Interviewer: Which surface of the target does this antibody Fv cover?

Designer: Mostly strands, plus a short loop, on the ATP synthase epsilon chain from Hippea. All structures and binding effects here are computed, not measured.

Interviewer: The target sequence is: MPLNCSIVTPSKSIFEGKIEYISAPGQVGEFGVLPGHESFVTVLDVGIIDVHIADNDKKRYLIVGGYFEITEDNIVVIADDVLSKEEINIEEAKEKLQEYKNELSSLKQGDANYELIRRKVKTYEKMLELTS

The starting design is: VH: EVQLQQSGPELVQPGASVKISCKTSGYDFKYQIMHWVKQSHGKSLEWIGGILQAYDYTSYKQSFKDKATLTVDKSSSTAYMELNSLTSEDSAVYYCATTGFDYWGQGTLVTVSA VL: DILLTQSPAILSVSPGERVSFSCRASQSVENDLHWFQQRINGSPRLLIEYASRLASGIPSRFSGSGSGTDFTLTINSVESEDIADYYCQQRNSDPYTFGSGTKLEIK

This is the structural model for those sequences.
Amino acid sequence: MPLNCSIVTPSKSIFEGKIEYISAPGQVGEFGVLPGHESFVTVLDVGIIDVHIADNDKKRYLIVGGYFEITEDNIVVIADDVLSKEEINIEEAKEKLQEYKNELSSLKQGDANYELIRRKVKTYEKMLELTS
Amino acid sequence: EVQLQQSGPELVQPGASVKISCKTSGYDFKYQIMHWVKQSHGKSLEWIGGILQAYDYTSYKQSFKDKATLTVDKSSSTAYMELNSLTSEDSAVYYCATTGFDYWGQGTLVTVSA
Amino acid sequence: DILLTQSPAILSVSPGERVSFSCRASQSVENDLHWFQQRINGSPRLLIEYASRLASGIPSRFSGSGSGTDFTLTINSVESEDIADYYCQQRNSDPYTFGSGTKLEIK
Repeated sequence: MPLNCSIVTPSKSIFEGKIEYISAPGQVGEFGVLPGHESFVTVLDVGIIDVHIADNDKKRYLIVGGYFEITEDNIVVIADDVLSKEEINIEEAKEKLQEYKNELSSLKQGDANYELIRRKVKTYEKMLELTS
Repeated sequence: EVQLQQSGPELVQPGASVKISCKTSGYDFKYQIMHWVKQSHGKSLEWIGGILQAYDYTSYKQSFKDKATLTVDKSSSTAYMELNSLTSEDSAVYYCATTGFDYWGQGTLVTVSA
Repeated sequence: DILLTQSPAILSVSPGERVSFSCRASQSVENDLHWFQQRINGSPRLLIEYASRLASGIPSRFSGSGSGTDFTLTINSVESEDIADYYCQQRNSDPYTFGSGTKLEIK
């Protein structure tokens, strides 16, 4: 049986349908799910979700935090925000990445803004990865 | 076997409200989106909105935001759509459908008397 | 809103013939285009999801193709039970929209 997948934000549904495979950004690394997978819930990091609808047909999304739940081949991804490749201005993303990298280099772990800026760097790195 | 059973036909007066139910069986209601779709006589299908049942997340087509309210009763596995301030333009068949639109209810006819 | 234009409005064919339904989107919907069948007095029935994936329980005589703005549903050999209205749907952009429909008639 295929997996049943919903990817949502509080305001809209991003994806819904039957799929063969999904990979998602876990806190300690990417993980993948096939039909028959055991039930679990986990928090997602900033990163790319790959959704494989069929052999040659897939969708890719950047998620900015959220969580992933699977029960009996039903997957729900709850994301704070989701971007597609088409929503990304590559030149603007490159500029922002450099700005945040520069800002991060002036901070130390433990500074008030360190984790916020580190997360922004990762977000723009993943934006550029999604567009490549 | 998945089944979506909708409430029966409604004949109502202009200005009234109606609440349509959609009861599911054979499916894990918690992780499903319930969509609602309008079909006026002789016209195509029009998406109204959807509700992710476990998390109370709703999405509406803008033209229906002030017309329709989507809710769920998790204990009975029943989704509801309430239509308010009815006019003759609201006369239609209304369908519920699951995630991916792969299962549909039988439809509920709403007729608003002139 | 994305407009889905289906043509022709009516197809009239003989049993056993191959028939194709056209759906054109006003802007790209990528592969997020789906097809439904609705028999008289019936509910819509999912046939094809994501342009080309055959839905569960749908006969193999149905197939779908296309991406971007131009999409086709094909019935390889029409049977009498295929008399119905056929609709395309896009879910690439909010709000979700359906096409105007094509009626299939059997001579």

How are residues labelled?

Designer: HC and LC mark the binder's heavy and light chains; unmarked residues are the target's. Numbering runs sequentially along each chain, without an antibody scheme.

Interviewer: Weaker or stronger: the binder with HC I33L, HC Y57W and LC E30D?

Designer: Stronger, by prediction, so this becomes the baseline. HC Tyr57 packs against Thr9, Pro10 and Ile78; the larger tryptophan covers Val8, Pro10, Lys12 and Ser13 and hydrogen-bonds to the Thr9 backbone. The shorter LC Asp30 keeps the Lys59 salt bridge without crowding the like-charged Glu86. HC Leu33 still touches Glu16. No mutation earns the credit alone.

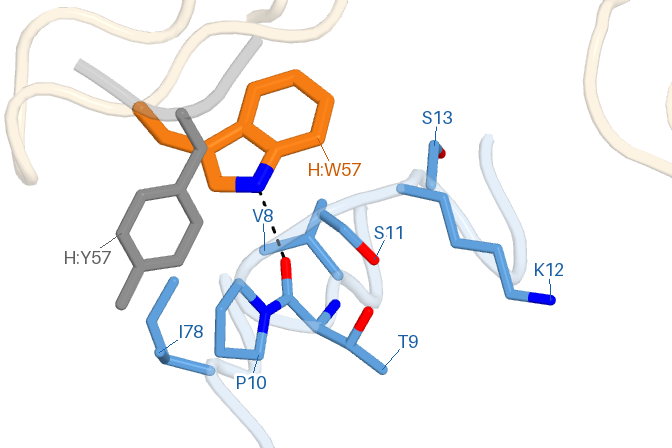
HC Y57W beside Val8 to Ser13 and Ile78, with the old side chain gray, the new one orange and target residues blue. The close-ups each come from a single predicted structure, whose polar contacts are dashed; the text follows the consensus of the predictions, so the two can differ.

Interviewer: Is binding impaired by HC H35K and HC D102Q?

Designer: No, it's predicted to be preserved, and the baseline stays. HC Lys35 turns a hydrogen bond with Glu16 into a salt bridge, while HC Gln102 trades the Lys18 salt bridge for packing there and a hydrogen bond to Asn4. The changes may cancel.

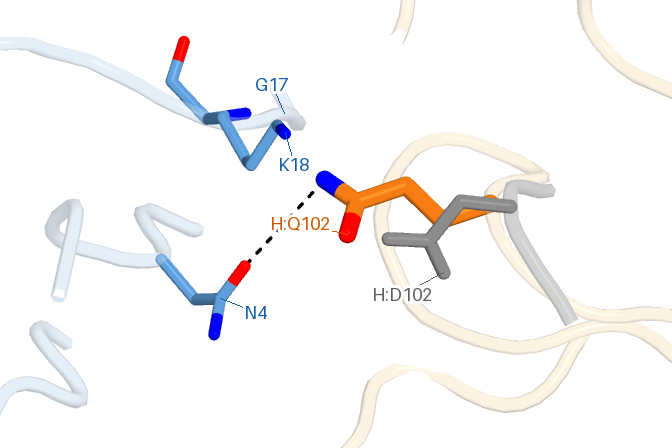
HC D102Q with Asn4, Gly17 and Lys18.

Interviewer: Tell me whether HC Y31I, HC W57K and HC D102Q leave binding better or worse.

Designer: Far worse, the prediction says. The binder finds no reliable placement, so new contacts can't be read. Removing two aromatic rings, one against Glu69, Thr71 and Val76 and one across the loop, plausibly costs too much.

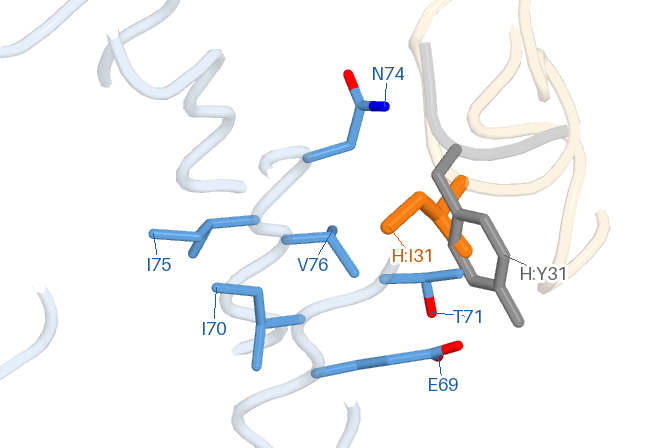
HC Y31I near Glu69, Thr71 and Val76.

Interviewer: Should I expect HC Y31S and HC G100N to boost binding?

Designer: No, expect a decline. Little HC Ser31 touches only Asn74, losing the tyrosine's packing and its Glu69 hydrogen bond. HC Asn100 keeps the backbone bond to Glu16 and adds contact with Gly17, apparently without compensating.

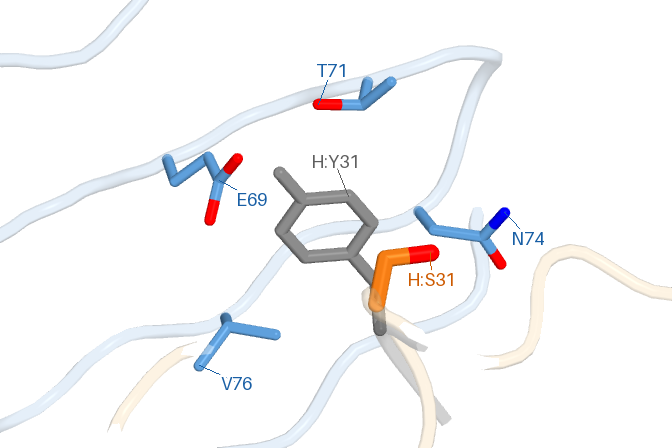
HC Y31S with Glu69, Thr71, Asn74 and Val76.

Interviewer: With LC D30E and LC Y96L, would the binder hold on more firmly?

Designer: No, less firmly in the model. LC Glu30 still pairs with Lys59 but brings its charge near Glu86 again. LC Leu96 has no hydroxyl to replace the tyrosine's bonds to Ser13 and Glu16, and loses lasting contact.

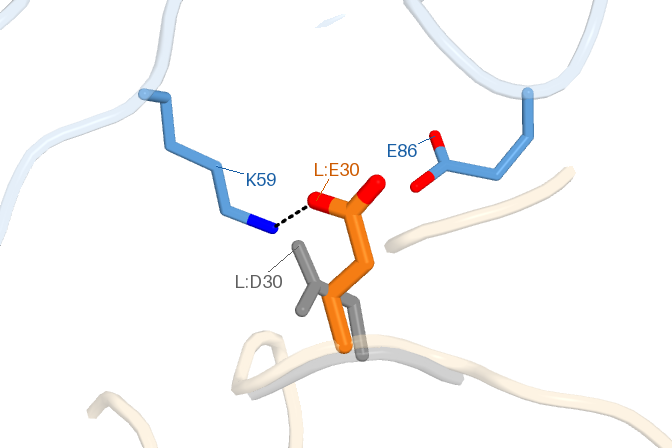
LC D30E with Lys59 and Glu86.

Interviewer: Evaluate LC D30N with LC R53S.

Designer: It probably underperforms the baseline. Neutral LC Asn30 loses the Lys59 salt bridge. LC Arg53 reaches the backbones of Lys18 and Ile53, whereas the short serine only grazes Ile53.

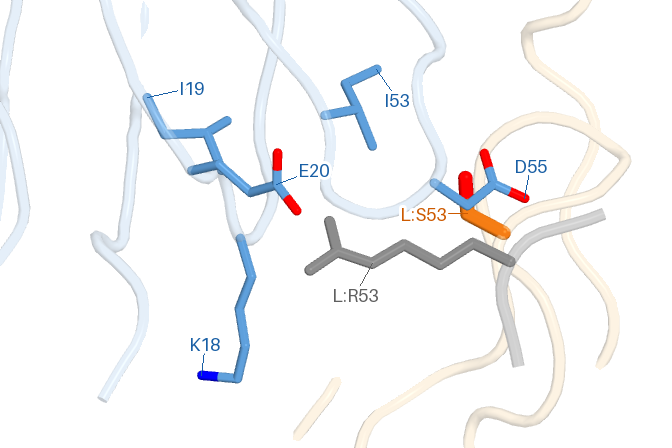
LC R53S with Lys18 and Ile53.

Interviewer: Weaker or stronger with HC L52M and LC N31E?

Designer: Predicted weaker. HC Met52 meets Val76 just as leucine does. LC Asn31 hydrogen-bonds to both Asp57 and Lys59, but glutamate hardly reaches either, perhaps because Asp57 repels it.

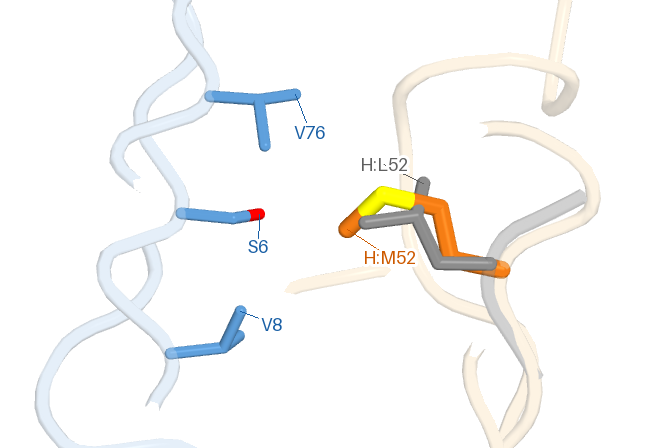
HC L52M with Ser6, Val8 and Val76.

Interviewer: Do HC Y31F and HC W57E impair binding?

Designer: Yes, severely, by prediction. HC Phe31 keeps the tyrosine's packing but drops the Glu69 hydrogen bond. HC Glu57 merely brushes Pro10, giving up the tryptophan's broad cover and backbone bond, which I suspect is the larger loss.

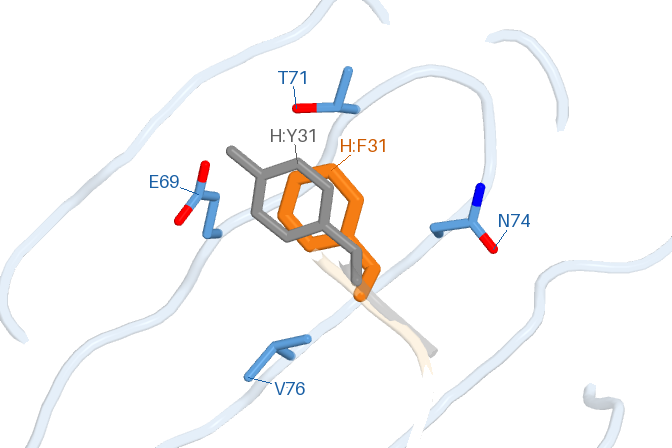
HC Y31F with Glu69, Thr71 and Val76.

Interviewer: Better or worse with HC L33R and HC F101H?

Designer: Worse, as modelled. HC Arg33 gains a Glu16 salt bridge and a Ser13 hydrogen bond, while HC position 101 goes from faint contact to nothing steady. However, LC Arg53, LC Arg91 and HC Ser59 all lose bonds to the target backbone, so the added bulk and charge may unsettle the fit.

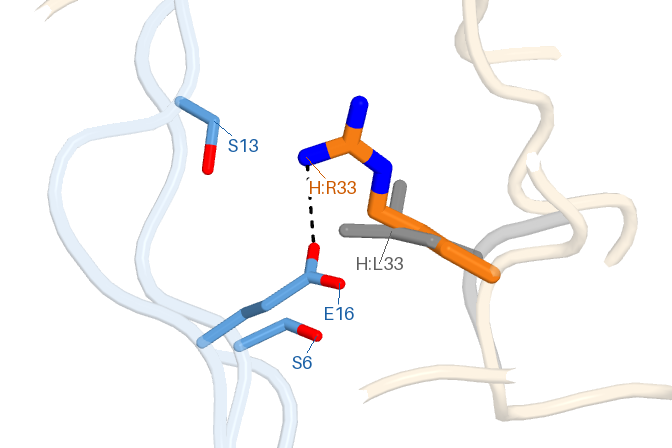
HC L33R with Ser6, Ser13 and Glu16.

Interviewer: Should I expect a boost from HC Y27F, HC Y55D and LC Y50R?

Designer: No, a decline is predicted. HC Phe27 loses the hydrogen bond to Asn74. HC Asp55 bonds to Tyr67 instead of Glu69 and leaves Val76. LC Arg50 pairs with Asp57, but sits near the positive Lys59 and gives up the ring's contacts with Phe15 and the Glu16 backbone.

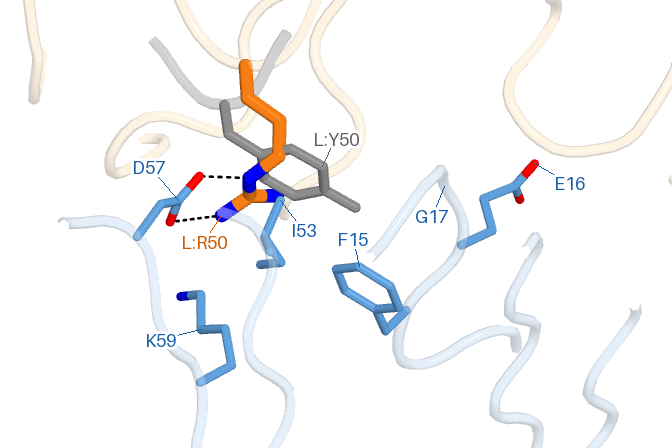
LC Y50R with Phe15, Ile53, Asp57 and Lys59.

Interviewer: Would HC Y31R and HC T99I give a firmer hold?

Designer: Yes, firmer in the prediction, and both enter the baseline. HC Thr99 only skims the target, while the greasier isoleucine packs against Asn4 and Glu16. HC Arg31 keeps Thr71 and makes a backbone hydrogen bond with Asn74. It leaves Glu69, which HC Tyr55 now packs against, so tyrosine at HC 31 seems dispensable. Either mutation could drive the gain.

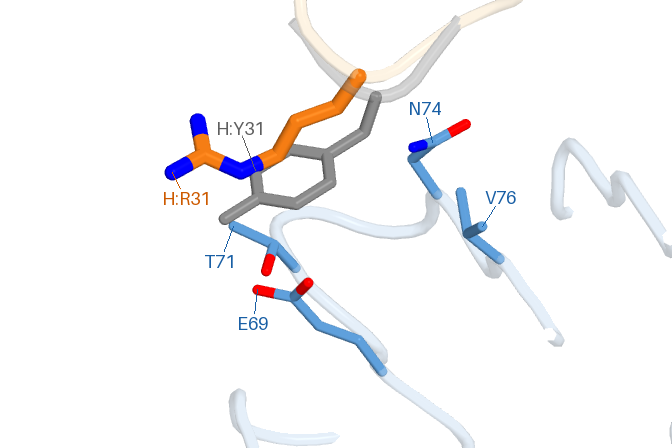
HC Y31R with Glu69, Thr71, Asn74 and Val76.

Interviewer: How do HC Y55K, LC D30G and LC D94E compare with that baseline?

Designer: They probably underperform it. HC Lys55 forms a salt bridge with Glu69 but loses the ring's packing there and on Val76. LC Gly30 has no side chain to pair with Lys59. LC Glu94 keeps Lys12 and adds a bond to the Ser13 backbone, seemingly too little to offset those losses.

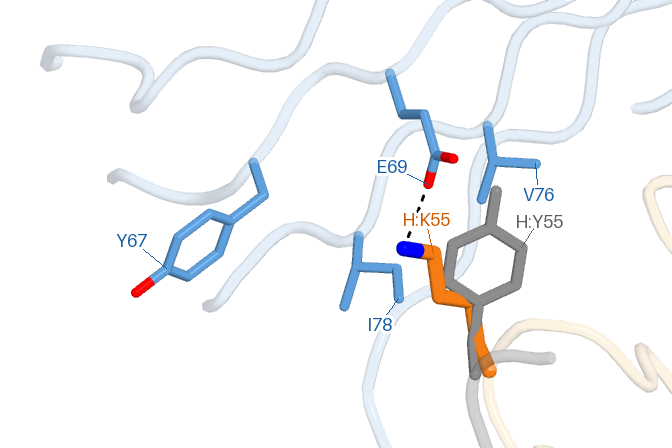
HC Y55K with Glu69, Val76 and Ile78.

Interviewer: Weaker or stronger with HC L52Y and LC N31Y?

Designer: Much weaker, by prediction. LC Tyr31 loses the asparagine's bonds to Asp57 and Lys59, though LC Asp32 picks up Lys59. HC Tyr52 adds Ser6 to its Val8 and Val76 contacts, yet HC Leu33, Tyr55 and Ser59 each lose a contact. The rings may be too bulky.

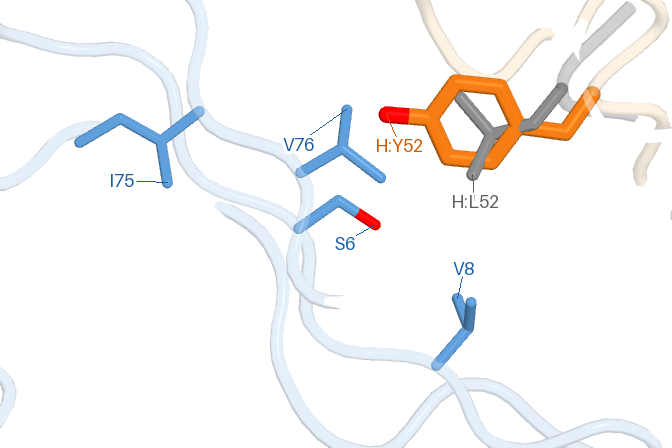
HC L52Y with Ser6, Val8 and Val76.

Interviewer: Is binding impaired by HC Y55F and HC W57F?

Designer: Yes, in the model. Both phenylalanines keep the packing, and HC Phe55 even adds Tyr67. But the hydrogen bonds to Glu69 and the Thr9 backbone vanish, suggesting that the tyrosine hydroxyl, the tryptophan NH or both matter.

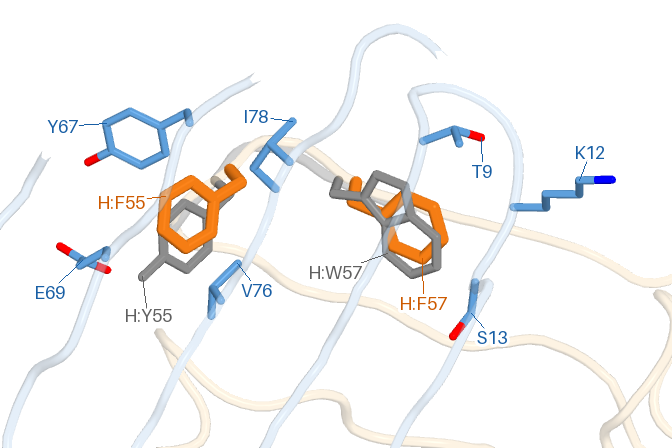
HC W57F and HC Y55F with Thr9, Lys12, Glu69 and Val76.

Interviewer: Tell me whether HC L52F and LC D30N leave binding better or worse.

Designer: Predicted far worse. HC Phe52 swaps Val8 for Ser6, and LC Asn30 loses the Lys59 salt bridge. As with tyrosine at HC 52, HC Leu33 and Ser59 lose contacts, hinting that a ring there displaces its surroundings.

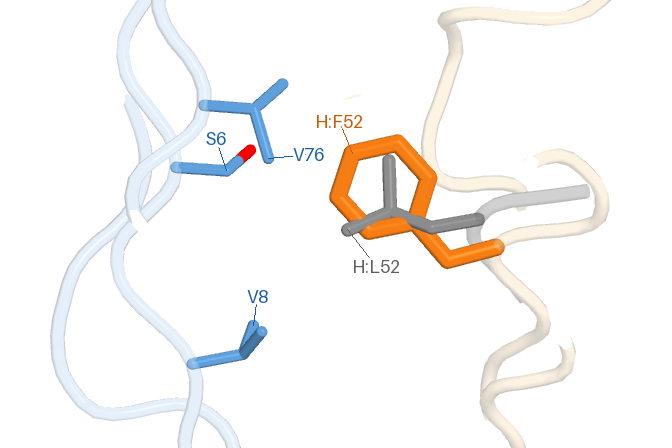
HC L52F with Ser6, Val8 and Val76.

Interviewer: Should I expect LC Y50F and LC D94E to boost binding?

Designer: Yes, a boost is predicted, and both join the baseline. LC Phe50 gives up the bond to the Glu16 backbone but keeps Phe15, Ile53 and Lys59 and adds Gly17, so this patch seems to need mainly the ring. The longer LC Glu94 again reaches the Ser13 backbone. This step can't separate their contributions.

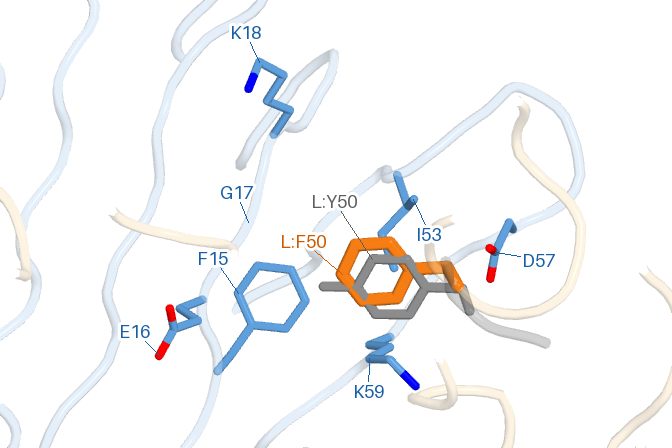
LC Y50F with Phe15, Gly17, Ile53 and Lys59.

Interviewer: Would the binder hold more firmly with LC N31L and LC F50H?

Designer: No, less firmly, as computed. LC Leu31 touches Asp57 but can't make the asparagine's hydrogen bonds. The smaller, more polar LC His50 retains only Ile53, and LC Arg91 loses its bond to the Glu16 backbone.

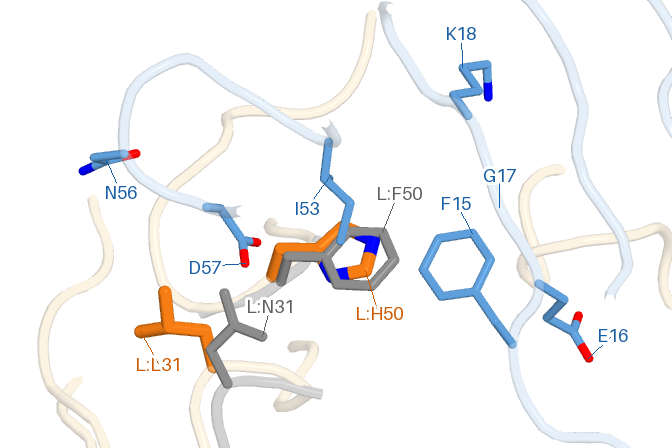
LC F50H and LC N31L with Phe15, Ile53 and Asp57.

Interviewer: Which design comes out best overall?

Designer: The one carrying HC Y31R, I33L, Y57W and T99I with LC E30D, Y50F and D94E. It is predicted to bind far better than the start, with a confidently modelled interface.

Its sequence is: VH: EVQLQQSGPELVQPGASVKISCKTSGYDFKRQLMHWVKQSHGKSLEWIGGILQAYDWTSYKQSFKDKATLTVDKSSSTAYMELNSLTSEDSAVYYCATIGFDYWGQGTLVTVSA VL: DILLTQSPAILSVSPGERVSFSCRASQSVDNDLHWFQQRINGSPRLLIEFASRLASGIPSRFSGSGSGTDFTLTINSVESEDIADYYCQQRNSEPYTFGSGTKLEIK

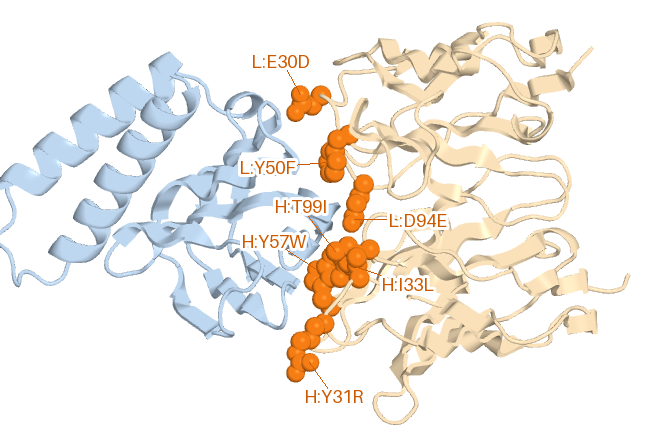
The whole final complex, target pale blue and binder pale orange, with side chains that differ from the start as orange spheres.

Interviewer: What does this target want from a binder?

Designer: The predictions favor rings in three places: HC Trp57 across the Val8 to Ser13 stretch, HC Tyr55 over Val76 and Ile78 with its hydroxyl on Glu69, and LC Phe50 against Phe15 and Ile53. Glu16 is the hub, hydrogen-bonded by HC His35, HC Gly100, LC Arg91 and LC Tyr96, and flanked by the aliphatic HC Leu33 and Ile99.

Around the edges, they favor the short acid LC Asp30 for Lys59, the amide LC Asn31 for Asp57 and Lys59, and the reach of LC Arg53, LC Glu94 and HC Arg31. They discourage rings at HC 52, neutral residues at LC 30, and trading the three favored rings for charged side chains, even when a salt bridge forms. Since every step combines mutations, each of these preferences remains an inference.